The target is a MazG-like nucleotide pyrophosphohydrolase, or possibly one domain of it. The binding site is a largely helical surface bordered by loops, where hydrophobic side chains mix with polar and charged ones.

Target sequence: MIPELSLADMLAQFHSTYGVAGDSDLPTVPAPELRTLRRDLLREEYDEYIIAQRDLDVIEVADALGDMVYIAAGSHRTWGVGLSWDRWERPSSPAMAPDLNTRLYATDTIRTAVTAYELASEACDPAAVGSALYRVILAVQVTAQLWQIPMGPVLDEIHRSNMSKLFPPDETNPDWHPKYRDDGKVLKGPNTFKPDLARVLREYAGAA

Starting minibinder: MRVRRFRHEDFDVRVFEAGEEFAILARHRKTGKEFFVMMPKSDFGDDDLSDDDLREAIDAFIEEVRERL

The structures here are predicted and the binding outcomes are inferred from them, with nothing measured in a lab.

The 69-residue binder meets the site mainly through four strands, and any residue numbered above 69 belongs to the target. Each round makes one or more replacements in the template, the best design so far.

## Round 1: M1G/F36I/V37Y

Mutant M1G/F36I/V37Y has greatly diminished predicted binding. In the template, the binder's Met1 rests against Trp85, Trp88 and Gln141. On strand 4, Phe36 lies against Tyr105, Ala106, Thr109, Val142 and Leu146, while Val37 only grazes Tyr105. The variant cannot be placed reliably. Shrinking two hydrophobic contact residues may be costly, but the replacements cannot be judged separately.

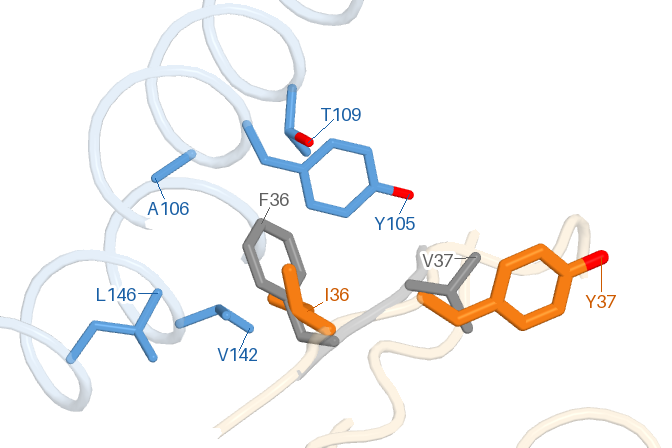
F36I and V37Y near Tyr105, Val142 and Leu146, overlaid on the template's pose, with old side chains gray, new ones orange and target residues blue. Throughout, dashed lines are the polar contacts of just the one model drawn; only those that persist from model to model count as bonds in the text.

## Round 2: E20A/E21A/F22H

Introducing E20A/E21A/F22H is predicted to lower binding sharply. The binder's Glu21, on strand 3, lies against Arg135, while Glu20 and Phe22 just brush Ser131 and Leu138. No dependable pose emerges. Losing negative charge beside the arginine could matter, as could losing Phe22's support for the fold.

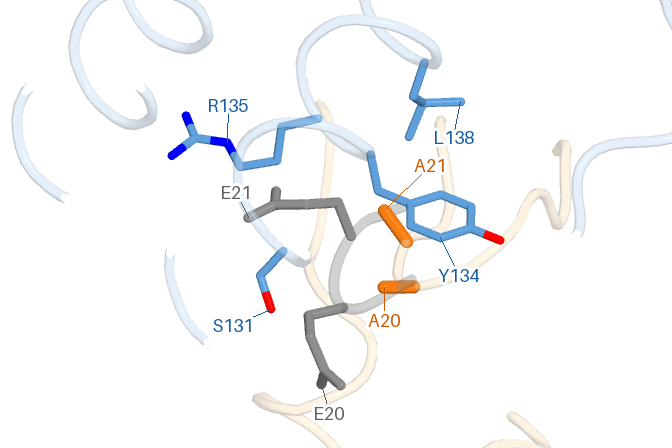
E21A and E20A beside the target's Ser131 and Arg135.

## Round 3: F22D/F36H/M38Q

Relative to the template, F22D/F36H/M38Q makes the predicted interaction much weaker. The binder's Met38, on strand 4, normally nestles among Thr109, Arg135, Leu138 and Ala139. Gln38 hydrogen-bonds to the backbone of Arg135 and Ala139, and His36 bonds to Thr109 but loses Leu146. Asp22 stays peripheral. The new bonds may not repay the cost of burying polar groups.

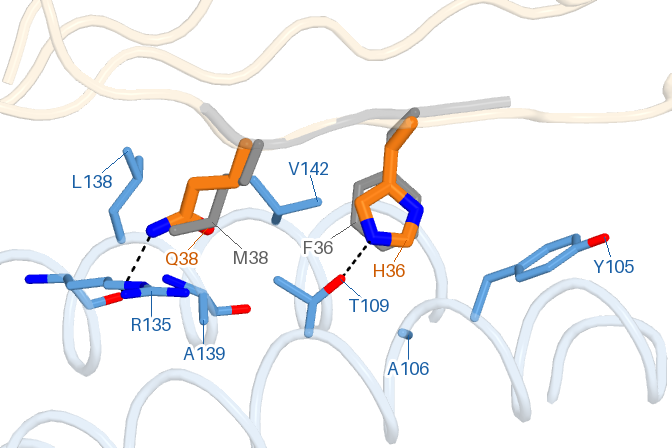
F36H and M38Q with the target's Thr109, Arg135 and Ala139.

## Round 4: F36W

Mutant F36W shows diminished binding in the prediction. Tryptophan reaches Thr102 and forms hydrogen bonds with Tyr105 and Thr109, but the ring no longer nestles against Thr109, and the binder's Leu25 loses Leu146. The larger ring seems to disturb the fit, despite new contacts nearby.

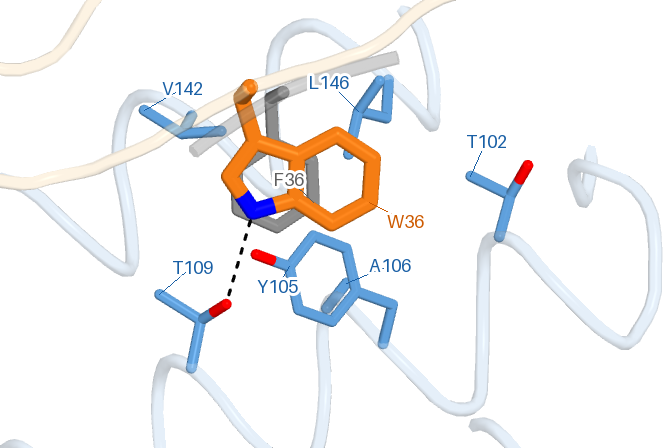
F36W among the target's Thr102, Tyr105, Thr109 and Leu146.

## Round 5: E20A

Introducing E20A is expected to leave binding essentially intact, and the template stays. This loop glutamate only skims Ser131, and alanine makes no lasting contact. The loss in round 2 therefore probably involves E21A, F22H or both.

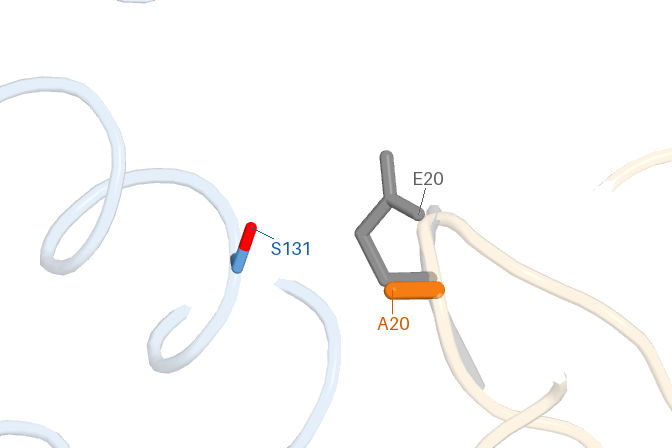
E20A near the target's Ser131.

## Round 6: A18L/E21D/D47N

Compared with the template, A18L/E21D/D47N makes the modelled interaction far weaker. On strand 2, Leu18 keeps alanine's contact with Trp85 and adds Tyr134. Asp21 stays against Arg135, and position 47 makes no steady contact either way. The binder's Met1 loses Trp88, but these modest shifts do not explain so large a drop.

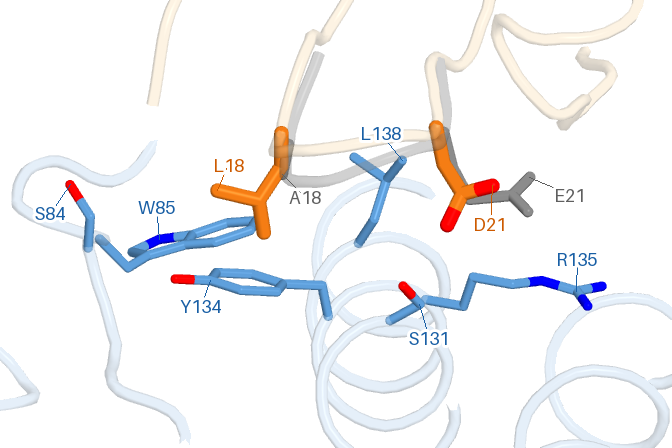
A18L and E21D near the target's Trp85, Tyr134 and Arg135.

## Round 7: A23K

Mutant A23K has severely diminished predicted binding. The binder's Ala23, on strand 3, sits just within reach of Leu138 and Val142, and with lysine there the complex has no reliable arrangement. A long, charged side chain probably finds neither room nor a partner on this hydrophobic patch.

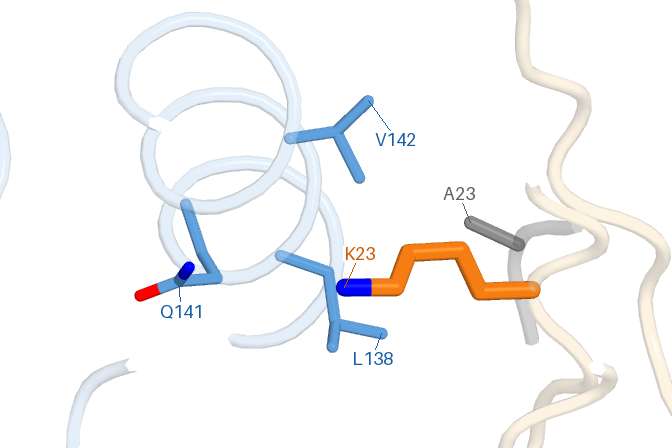
A23K facing the target's Leu138, Gln141 and Val142.

## Round 8: F36Y

Introducing F36Y is predicted to lower binding substantially. Tyrosine keeps all of phenylalanine's neighbors and adds hydrogen bonds with Tyr105, Thr109 and the Ala106 backbone, so the contacts alone do not explain the result. Burying the hydroxyl may cost more than it returns. Like tryptophan, tyrosine is larger and more polar than the original ring.

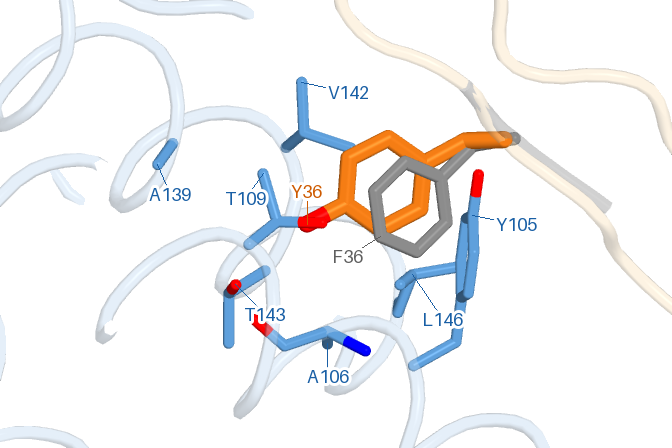
F36Y with the target's Tyr105, Ala106 and Thr109.

## Round 9: R14L/A18R/M38L

Against the template, R14L/A18R/M38L makes the computed interaction much weaker. The binder's Arg14, on strand 2, forms a salt bridge with Glu89 and a hydrogen bond with Gln145, neither possible for a leucine side chain. The variant also puts a bulky charge beside Trp85 and a branched residue at 38. Its pose is uncertain, and any of these could contribute.

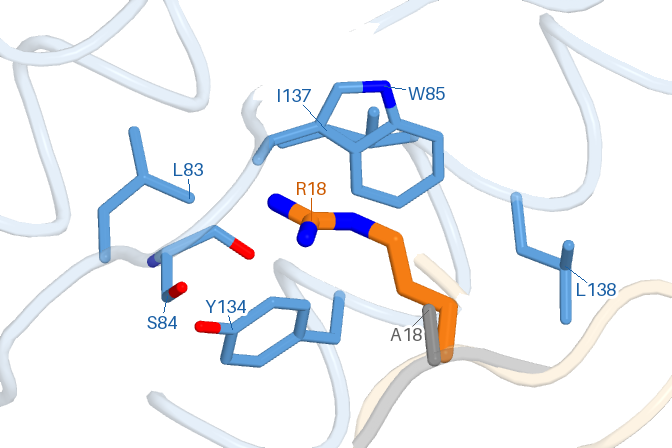
A18R near the target's Trp85, Tyr134 and Leu138, overlaid on the template's pose.

## Round 10: R14K

Mutant R14K shows enhanced predicted binding and becomes the template. Lysine preserves the salt bridge to Glu89 and the hydrogen bond to Gln145, and it also settles closely against Glu89. Its slimmer tip may deliver the same charge with a better fit.

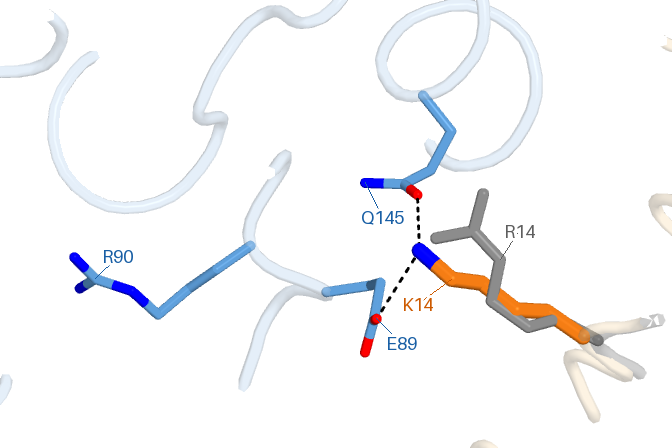
R14K with the target's Glu89 and Gln145.

## Round 11: K14R/F16R/E21Q

Introducing K14R/F16R/E21Q is expected to lower binding steeply. The variant undoes the lysine gain, removes the negative charge beside Arg135, and replaces Phe16, a strand 2 ring lying against Glu89, Leu138, Gln141 and Gln145. No trustworthy pose results. The starting design docks with Arg14, so suspicion falls mainly on the other two replacements.

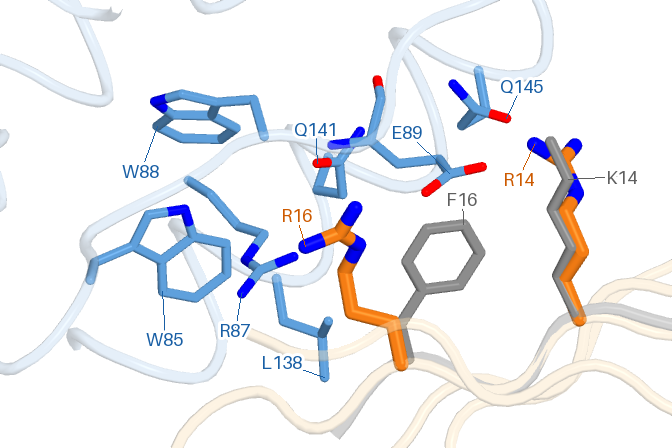
F16R and K14R near the target's Glu89, Gln141 and Gln145, overlaid on the template's pose.

## Round 12: M1F

Relative to the template, M1F makes the predicted interaction neither stronger nor weaker, and it is not kept. Phenylalanine retains Trp85 and Gln141 but gives up Trp88, while the binder's Glu20 gains a hydrogen bond to Ser131. This end of the chain appears to accept either hydrophobic residue.

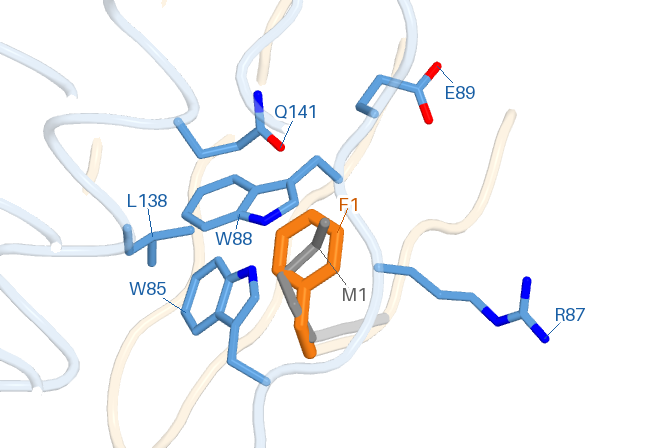
M1F near the target's Trp85, Trp88 and Gln141.

## Round 13: F16H/A18F/M38Y

Mutant F16H/A18F/M38Y has greatly diminished binding in the model. It makes the ring near Leu138 and Gln141 more polar, and adds bulky rings near Trp85 and Ala139. Crowding is plausible, but there is no reliable pose to show it.

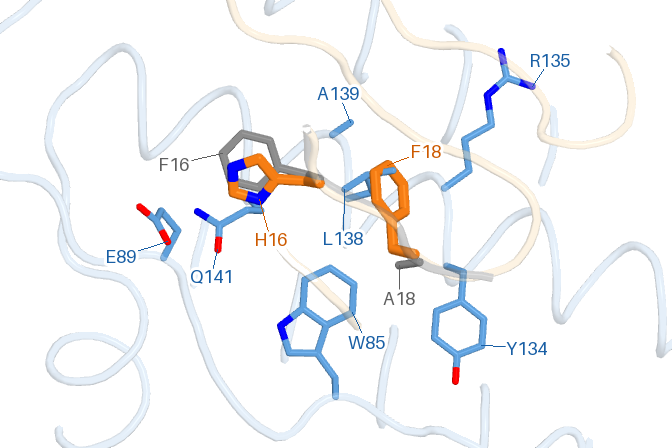
F16H and A18F near the target's Trp85, Leu138 and Gln141, overlaid on the template's pose.

## Round 14: E21D/F22V/E34M

Introducing E21D/F22V/E34M is predicted to raise binding, and all three replacements enter the template. Asp21 forms a salt bridge with Arg135 that glutamate did not. On strand 4, Met34 offers Leu146 a hydrophobic neighbor in place of a charged one, while Val22 still only grazes Leu138. The gain comes despite the binder's Met1 losing Trp88 and Gln141, and Val3 losing Glu89. No single replacement can take the credit, and E21D was also part of the much weaker variant in round 6.

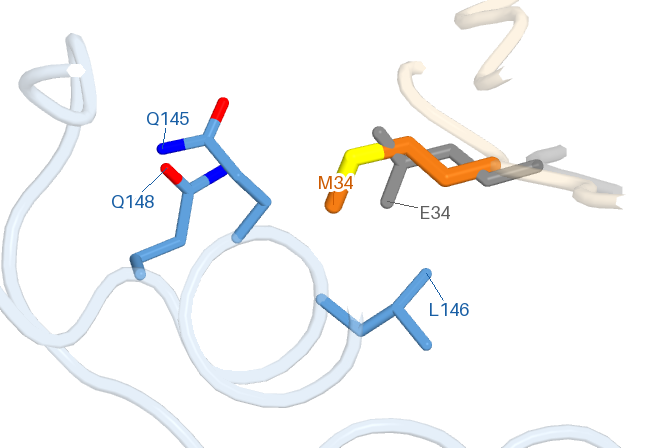
E34M beside the target's Gln145, Leu146 and Gln148.

## Round 15: L25T

Compared with the template, L25T makes the predicted interaction weaker. The binder's Leu25, on strand 3, leans on Gln145, whereas threonine loses that contact and only brushes Val142. The shorter, more polar side chain probably leaves a gap.

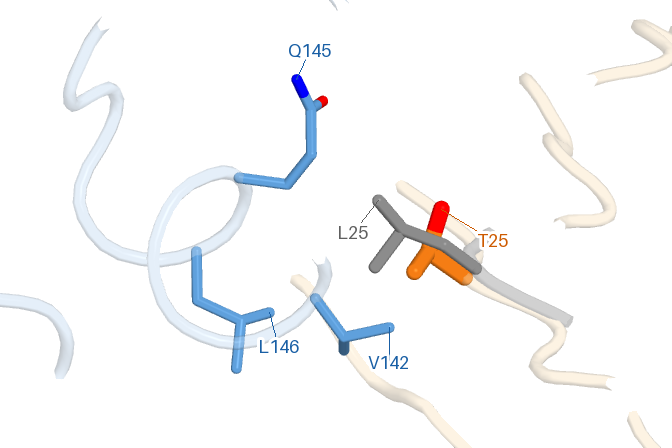
L25T facing the target's Val142, Gln145 and Leu146.

## Round 16: M38Y

Mutant M38Y shows sharply diminished predicted binding. Tyrosine keeps Thr109, Leu138 and Ala139 but trades Arg135 for Val142, and the binder's Phe36 loses Thr109. A rigid ring seems to intrude on its neighbor where flexible methionine fits, which may also account for part of the loss in round 13.

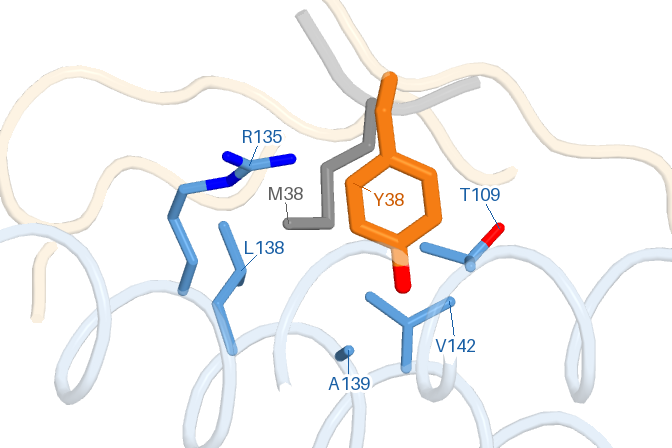
M38Y among the target's Thr109, Arg135, Ala139 and Val142.

## Round 17: E20D/A23I/M34G

Introducing E20D/A23I/M34G is expected to lower binding greatly, and the variant has no settled pose. Glycine removes the side chain that meets Leu146 and may loosen strand 4. Isoleucine adds bulk where the template's Ala23 now sits against Leu138. Both are likelier causes than the change at position 20, which tolerated alanine.

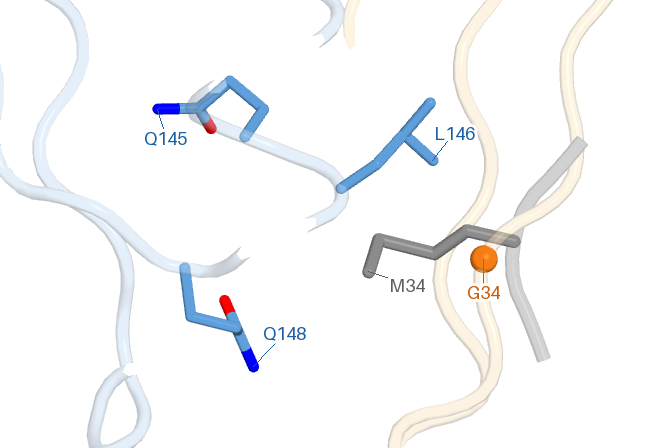
M34G beside the target's Gln145, Leu146 and Gln148.

## What this target wants

The best design is the round 14 template, which carries R14K/E21D/F22V/E34M. It is predicted to bind better than the start, with a confidently modelled interface.

Final minibinder: MRVRRFRHEDFDVKVFEAGEDVAILARHRKTGKMFFVMMPKSDFGDDDLSDDDLREAIDAFIEEVRERL

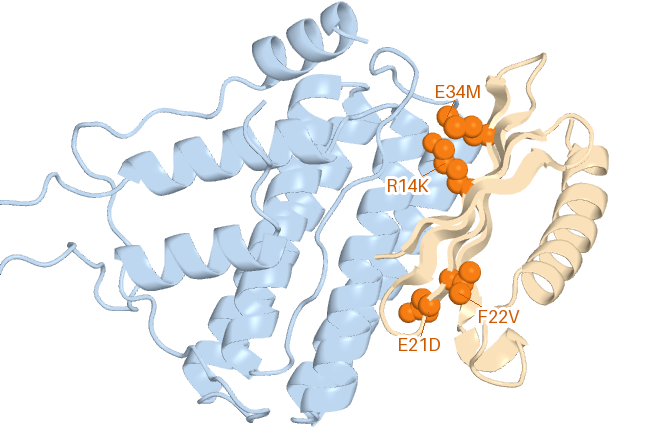
The final complex, with the target pale blue, the binder pale orange and side chains that differ from the start as orange spheres.

The predictions favor a closely fitted hydrophobic center. On the binder, that means phenylalanine at 36 against Tyr105, Val142 and Leu146, flexible methionine at 38 beside Leu138 and Ala139, leucine at 25 against Gln145, and a small residue at 23. Phe16, Ala18 and Met34 extend this surface, although they were only changed alongside other residues.

Around that center, the predictions favor complementary charges. The binder's Lys14 and Arg5 pair with the target's Glu89, and Asp21 pairs with Arg135, though its benefit is never isolated. Positions 1 and 20 allow some variation.

The replacements to avoid are those that put charge at 23, shorten 25, or bring larger, more polar rings to 36 and 38. At position 36 especially, extra hydrogen bonds do not outperform a plain phenyl ring in these predictions.